A glutamate, set on a β-strand beside a run of hydrophobic residues, is the most distinctive feature of this site on a bacterial DUF4307 domain-containing protein. The binder is a 117-residue nanobody, numbered sequentially rather than by an antibody scheme. All structures and effects on binding here come from a structure prediction model, so they are presumably reasonable guesses, but none is a measurement.

Target sequence: MHLNQRYGNARQLNWKVPAIIALALGLPWLIWSATHHSLPEIRYTLISFESDPTSTTPSIDITYEVKRRNPMVPITCTLVARDIDKNIVGEFADQIPATTTSVSTRKTRVLARSIPVNAAVIRCATT

Starting nanobody: QVQLVESGGGLVQAGGSLRLSCAASGITSKNFAMAWYRQDPGKQRALVARINFFGDINYDDSVKGRFTISRDNAKNTVHLQMNSLKPEDTAVYYCNADDLEYAELYWGQGTQVTVSS

The predicted pose of the binder on its target:
């Protein structure tokens, strides 16, 4: 008598039902979560910075890239220059107008009150 | 908590003048910039004038020579002197503070400026 094999098949089917339910609930939640953790509206990447040796005024040139999900929305990127002790010695607000392309390469100069050794983008935001 | 309170807006005839004031409270950082923005209906706020903590000033081209931004660091107050006003200067004007140490951005409630022809 092999009634236990029928019981085994019922158990196999029972485990498939909870597994399908877990996928049916978990997968939509994972998809929803992934879509809410999609790329941010504004991304920025520092490319380089360098001093201008011909300038009589302390300054640092910064090159950075900005990618906007909606390039028709103007943004402001705040740039800072720092000295060797990491003190802020200069800052500049770069106003980036609406464009037709999602990627903007920005090159600008940040004037400083003392010798800067570093420059960074601290924030890009809509206004 | 940081609060920005604008004052000085109102109705004025074309060619007139207004002085906007913004008092900041609750800012503990010394390294902050202050600015005035304007907002037209259905548009994003646009920079009008900005003054950083070093005293460096940046104006929008449309207001150069007519508007003057100034700052009283002892009172954490920024002013916008608006001269030779035009009907196109009509907007809601917002005070802004940009805390460079903590990368925090603060906004006031806005003050209406209306320039009649």
């Amino acid at each position: 008598m092999h009634l236990n094999q029928r019981y085994g098949n019922a158990r196999q089917l029972n485990w498939k039902v909870p597994a399908i339910i877990a996928l049916a609930l978990g997968l939509p939640w994972l998809i929803w979560s992934a879509t809410h953790h999609s790329l941010p509206e504004i991304r920025y990447t520092l490319i380089s910075f360098e001093s201008d040796p011909t300038s009589t005024t302390p300054s640092i040139d910064i090159t950075y890239e900005v990618k906007r999900r909606n390039p028709m929305v103007p943004i402001t990127c705040t740039l800072v220059a720092r000295d060797i002790d990491k003190n802020i010695v200069g800052e500049f607000a770069d106003q980036i107008p609406a464009t037709t392309t999602s990627v903007s390469t920005r090159k600008t100069r940040v004037l400083a009150r003392s010798i800067p050794v570093n420059a960074a983008v601290i924030r890009c935001a809509t206004t | 908590q940081v609060q920005l309170v604008e004052s000085g807006g109102g109705l004025v005839q074309a060619g007139g003048s207004l002085r906007l004031s913004c008092a900041a409270s609750g800012i503990t950082s010394k390294n902050f910039a202050m600015a005035w923005y304007r907002q037209d209906p259905g548009k994003q706020r646009a920079l009008v004038a900005r003054i950083n903590f070093f005293g460096d000033i940046n104006y929008d081209d449309s207001v150069k020579g007519r508007f003057t931004i100034s700052r009283d660091n002892a009172k954490n107050t920024v002013h916008l002197q608006m001269n030779s006003l035009k009907p196109e200067d009509t907007a809601v004007y917002y005070c802004n503070a940009d805390d460079l140490e903590y990368a925090e951005l603060y906004w006031g409630q806005g003050t209406q400026v209306t320039v009649s022809s």

At the start, the binder's CDR2 faces target residues Ile88 to Ala93, including that glutamate, Glu91, and reaches Arg113. CDR3 meets target Thr78, Glu91, Ile122 and Arg123, while the framework touches Gln95 and the terminal Thr127. Every change is made in the binder, and each variant is compared with the reference, the best design up to that point.

## Variant 1: position 32

With p.Phe32Tyr in CDR1, predicted affinity is essentially unchanged. Neither ring makes a steady contact with the target, so the added hydroxyl presumably has no partner there. The starting design remains the reference.

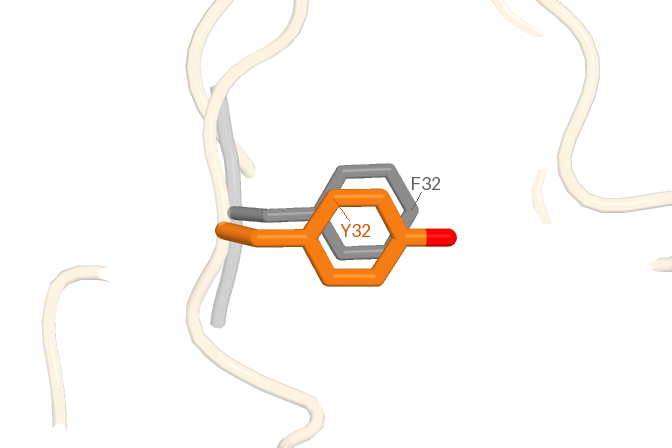
The p.Phe32Tyr change, with no target residue near enough to draw; close-ups show the old side chain in gray, the new one in orange and target residues in blue. Throughout, dashed lines are the polar contacts of just the one model drawn; the text follows the consensus of the predictions, so the two can differ.

## Variant 2: position 54

The CDR2 change p.Phe54Gln is predicted to impair binding severely. Phe54 lies against target Val89, Gly90 and Arg113, whereas the glutamine variant cannot be placed with confidence. A flat ring probably covers this stretch of strand and the arginine in a way that a flexible amide cannot. Phe54 stays.

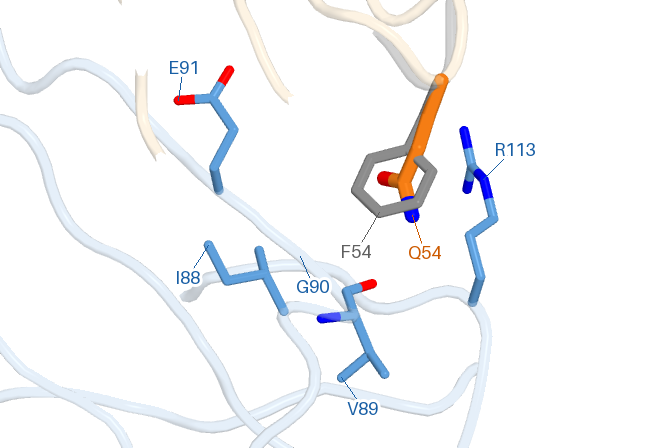
The p.Phe54Gln variant laid onto the reference pose, with target Ile88, Val89, Gly90, Glu91 and Arg113.

## Variant 3: position 52

For p.Asn52Leu in CDR2, the predicted effect is strongly negative. Asn52 rests against target Glu91 and hydrogen-bonds to it; with leucine, the model finds no reliable binding mode. Leucine is similar in size but cannot donate that bond, and likely puts a greasy group against the carboxylate. The change is dropped.

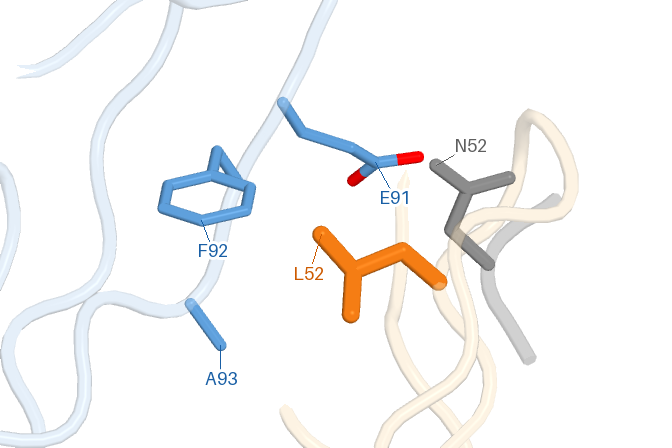
The p.Asn52Leu change beside target Glu91, Phe92 and Ala93.

## Variant 4: position 56

Lengthening a CDR2 acid with p.Asp56Glu has a neutral predicted effect. Asp56 forms a salt bridge with target Arg113, while Glu56 only grazes target Glu91 and Leu111. Since the bridge disappears at no apparent cost, it seems to contribute little. The reference keeps Asp56.

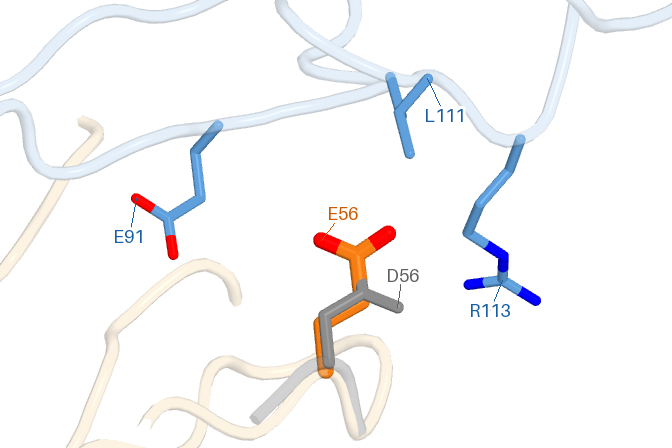
The p.Asp56Glu change with target Glu91, Leu111 and Arg113.

## Variant 5: position 54

Predicted affinity is higher with p.Phe54Trp. Tryptophan keeps the phenylalanine's contacts with target Val89, Gly90 and Arg113, extends to Ile88, and adds a hydrogen bond from its backbone to Arg113. Together with the glutamine result, this suggests that the patch suits a broad aromatic face. This variant becomes the reference.

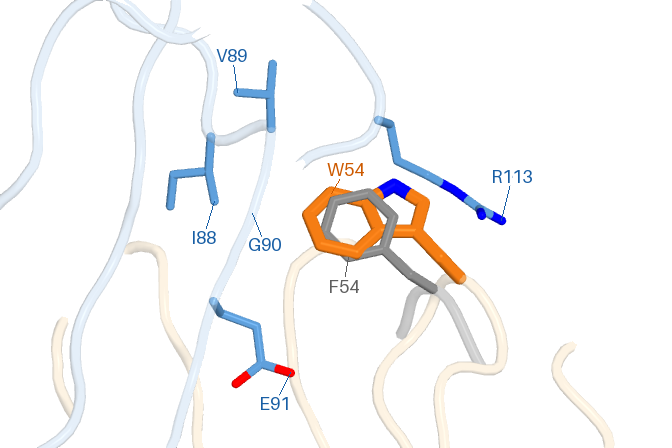
The p.Phe54Trp change among target Ile88, Val89, Gly90, Glu91 and Arg113.

## Variant 6: positions 54 and 57

Combining p.Trp54Phe with p.Ile57Thr, both in CDR2, is predicted to impair binding. The contacts explain little: this time Phe54 reaches the same target residues as Trp54 and keeps the backbone bond, and neither residue at 57 touches the target steadily. Nearby, binder Asn52 loses its packing against target Glu91. The smaller ring is a plausible cause, given variant 5, but the threonine may also matter. Neither change is kept.

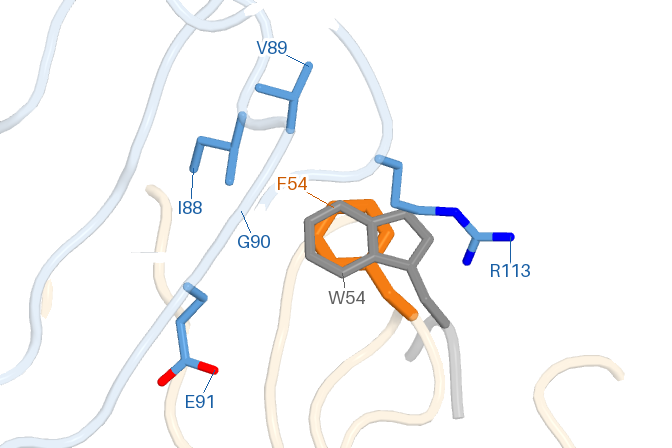
The p.Trp54Phe change with target Ile88, Val89, Gly90, Glu91 and Arg113.

## Variant 7: positions 56 and 104

The predicted effect of p.Asp56Gly in CDR2 together with p.Glu104Asp in CDR3 is positive. In the reference, Asp56 by now only brushes target Arg113, and Gly56 has no steady contact. Position 104 is at the fringe of target Arg123 with either acid.

The gains appear elsewhere: binder Gln44 meets target Pro74, the backbone of binder Leu47 hydrogen-bonds to target Gln95, and Trp54 spreads onto target Glu91. The nanobody may be settling a little differently, though neither change can be credited alone. Both pass into the new reference.

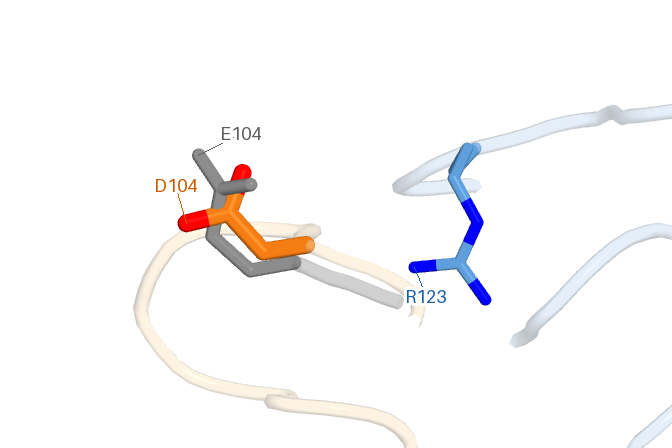
The p.Glu104Asp change next to target Arg123.

## Variant 8: position 52

Predicted affinity is lower with p.Asn52Gln. Glutamine preserves both the hydrogen bond and the packing with target Glu91, and the binder even gains contacts, from Asn31 to target Ile88 and from Arg50 to Glu91. The contacts therefore do not account for the loss. The longer side chain may have to adopt a less comfortable shape to make the same bond. Asn52 is retained.

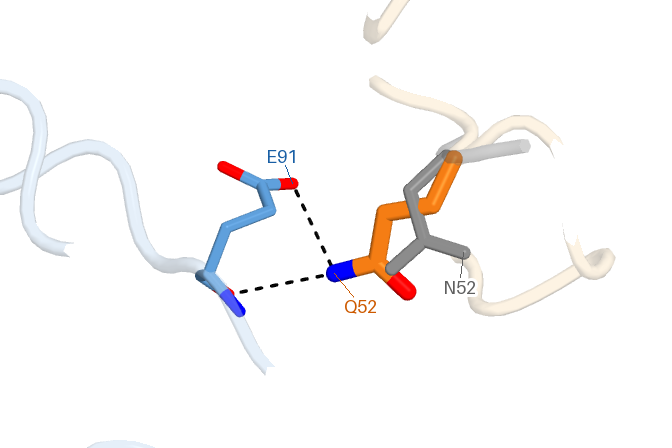
The p.Asn52Gln change facing target Glu91.

## Variant 9: position 100

In CDR3, p.Leu100Thr has a large negative predicted effect. In the reference, Leu100 nestles against target Val80, Ile88 and Glu91; the threonine variant has no dependable pose. Threonine is shorter and more polar, and probably leaves the two hydrophobic target side chains poorly covered. The reference stands.

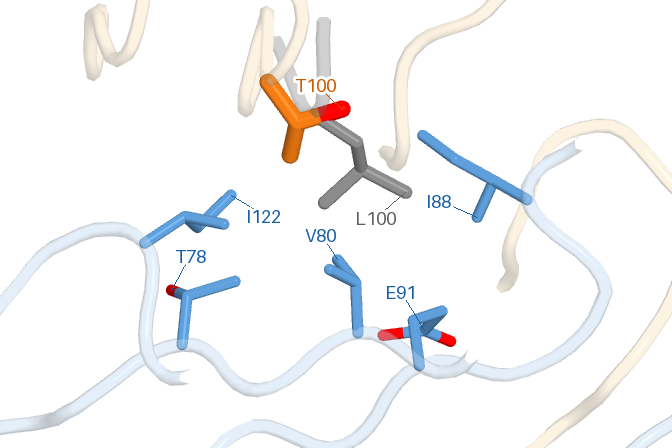
The p.Leu100Thr variant laid onto the reference pose, with target Thr78, Val80, Ile88, Glu91 and Ile122.

## Variant 10: position 53

With p.Phe53Glu in CDR2, predicted affinity is far lower. Phe53 only skims target Ile88 and Arg113 in the reference, yet its replacement leaves the complex without a trustworthy arrangement. Such light contacts do not explain so large a loss. The ring may support the loop that carries Trp54, or a negative charge may be unwelcome near target Ile88 and Glu91. Phe53 remains.

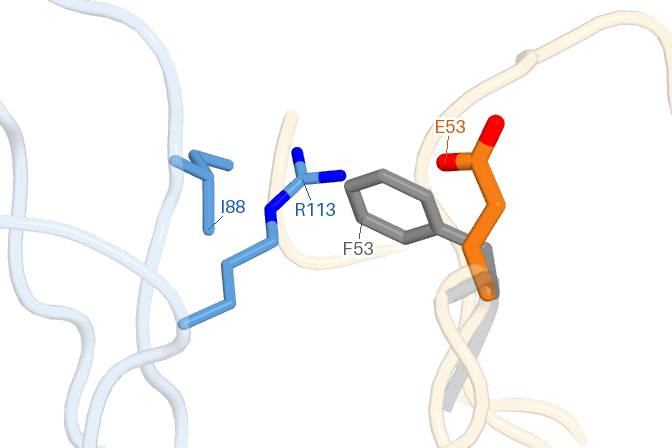
The p.Phe53Glu variant laid onto the reference pose, with target Ile88 and Arg113.

## Variant 11: position 105

The CDR3 change p.Leu105Glu is predicted to improve binding. Leu105 simply leans on target Arg123, whereas Glu105 keeps that packing and adds a salt bridge. The backbone of binder Asp104 also gains a hydrogen bond to Arg123, although the bond from binder Leu47 to target Gln95 is lost. Glutamate likely suits the spot because its methylenes can lie along the arginine while its tip pairs with the charge. This is the new reference.

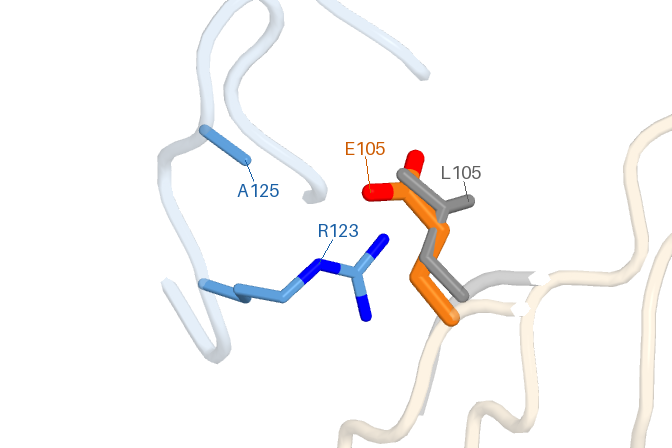
The p.Leu105Glu change with target Arg123 and Ala125.

## Variant 12: positions 50 and 105

Together, p.Arg50Glu in CDR2 and p.Glu105Asp in CDR3 give a much lower predicted affinity. In the reference, Arg50 forms a salt bridge with target Glu91 and touches Ala93, while Glu105 pairs with target Arg123. The variant yields no credible complex. Reversing the charge at 50 would set two acids against each other and is the likelier culprit, but the shorter acid at 105 is not tested alone. Both changes are discarded.

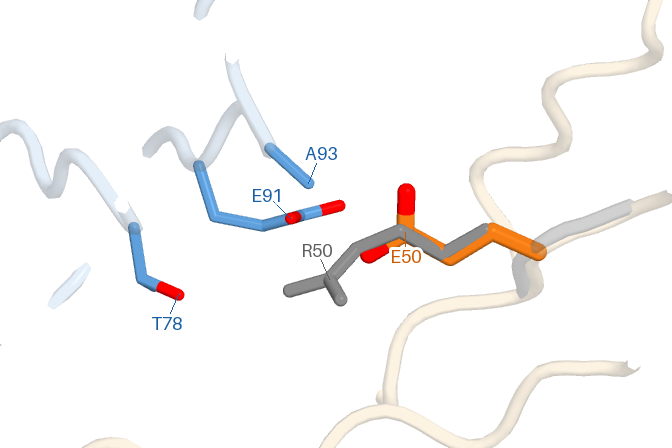
The variant carrying p.Arg50Glu laid onto the reference pose, with target Thr78, Glu91 and Ala93.

## Variant 13: positions 99 and 104

The CDR3 pair p.Asp99Pro and p.Asp104Tyr is predicted to impair binding greatly. Asp99 makes only glancing contact with target Ile122, and Asp104 bonds to target Arg123 through its backbone; after the changes, the binder's placement is uncertain. Proline restricts the backbone and tyrosine adds bulk, so either could distort the loop, and their effects cannot be separated. Both aspartates stay.

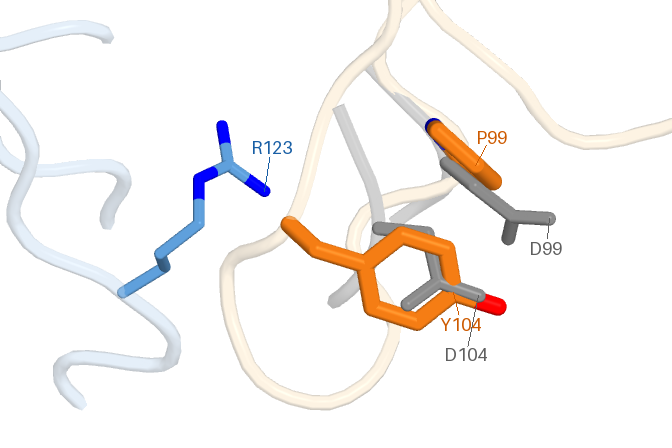
The p.Asp99Pro and p.Asp104Tyr variant laid onto the reference pose, with target Arg123.

## Variant 14: position 98

For p.Asp98Trp in CDR3, the predicted effect is sharply negative. Asp98 packs against and hydrogen-bonds to target Thr78, and forms a salt bridge with Arg123. With tryptophan, no convincing pose emerges. The indole cannot supply the charge and is probably too large for this polar niche. The reference is unchanged.

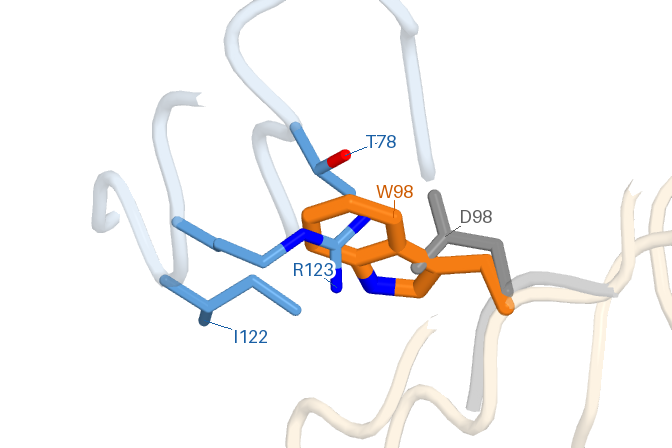
The p.Asp98Trp variant laid onto the reference pose, with target Thr78, Ile122 and Arg123.

## Variant 15: positions 52 and 105

Predicted affinity is lower when p.Asn52Ser is combined with p.Glu105Ser. Ser52 still touches target Glu91 but lacks the hydrogen bond, and Ser105 gives up the salt bridge, hardly reaching target Arg123. Binder Asp98 also loses its bonds to target Thr78 and Arg123, and Asp104 loses its backbone bond to Arg123. Both serines appear too short for their partners, though their separate shares are unknown. Neither is carried forward.

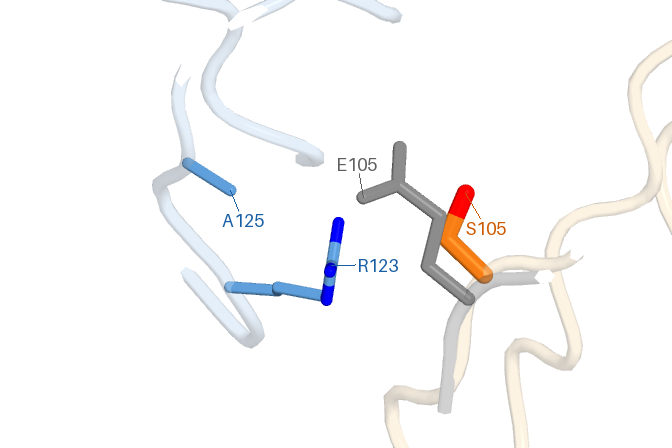
The p.Glu105Ser change with target Arg123 and Ala125.

## What the predictions favor

The best design overall is variant 11, which carries p.Phe54Trp, p.Asp56Gly, p.Glu104Asp and p.Leu105Glu. Its predicted affinity is far higher than that of the starting nanobody, and its interface is modelled with confidence.

Final nanobody: QVQLVESGGGLVQAGGSLRLSCAASGITSKNFAMAWYRQDPGKQRALVARINFWGGINYDDSVKGRFTISRDNAKNTVHLQMNSLKPEDTAVYYCNADDLEYADEYWGQGTQVTVSS

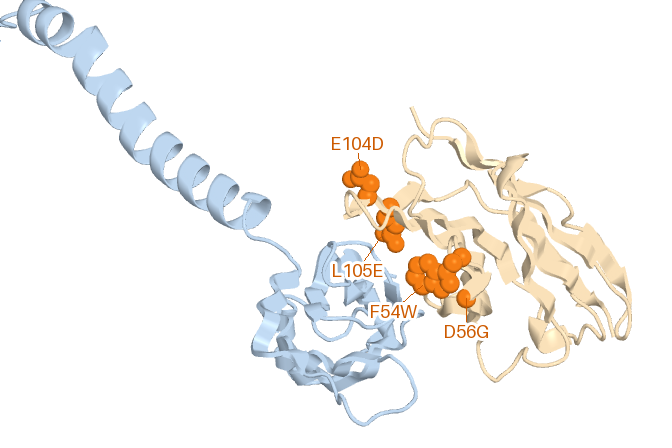
The whole final complex, with the target in pale blue, the binder in pale orange and side chains that differ from the start as orange spheres.

The predictions favor complementary partners for two charged target residues. Glu91 is best served by binder Arg50 and a compact hydrogen-bond donor, Asn52. Arg123 is best served by acids, Asp98 and Glu105, backed by main-chain bonds from Ala103 and Asp104.

They also favor a large aromatic residue at binder position 54, over target Ile88 to Glu91 and Arg113, and a hydrophobic side chain such as leucine at 100, against target Val80 and Ile88. Phe53 is worth keeping despite its light contact, whereas an acid at 56 appears dispensable. The framework contacts of binder Tyr37, Gln44, Arg45 and Leu47 complete the interface, but those positions are untested.

The changes to avoid, by these predictions, are a hydrophobic or longer side chain at 52, glutamate at 53, smaller polar residues at 54 or 100, and bulk in place of Asp98. An acid at 50, proline at 99, tyrosine at 104 and serine at 52 or 105 are also suspect, although each is seen only alongside another change.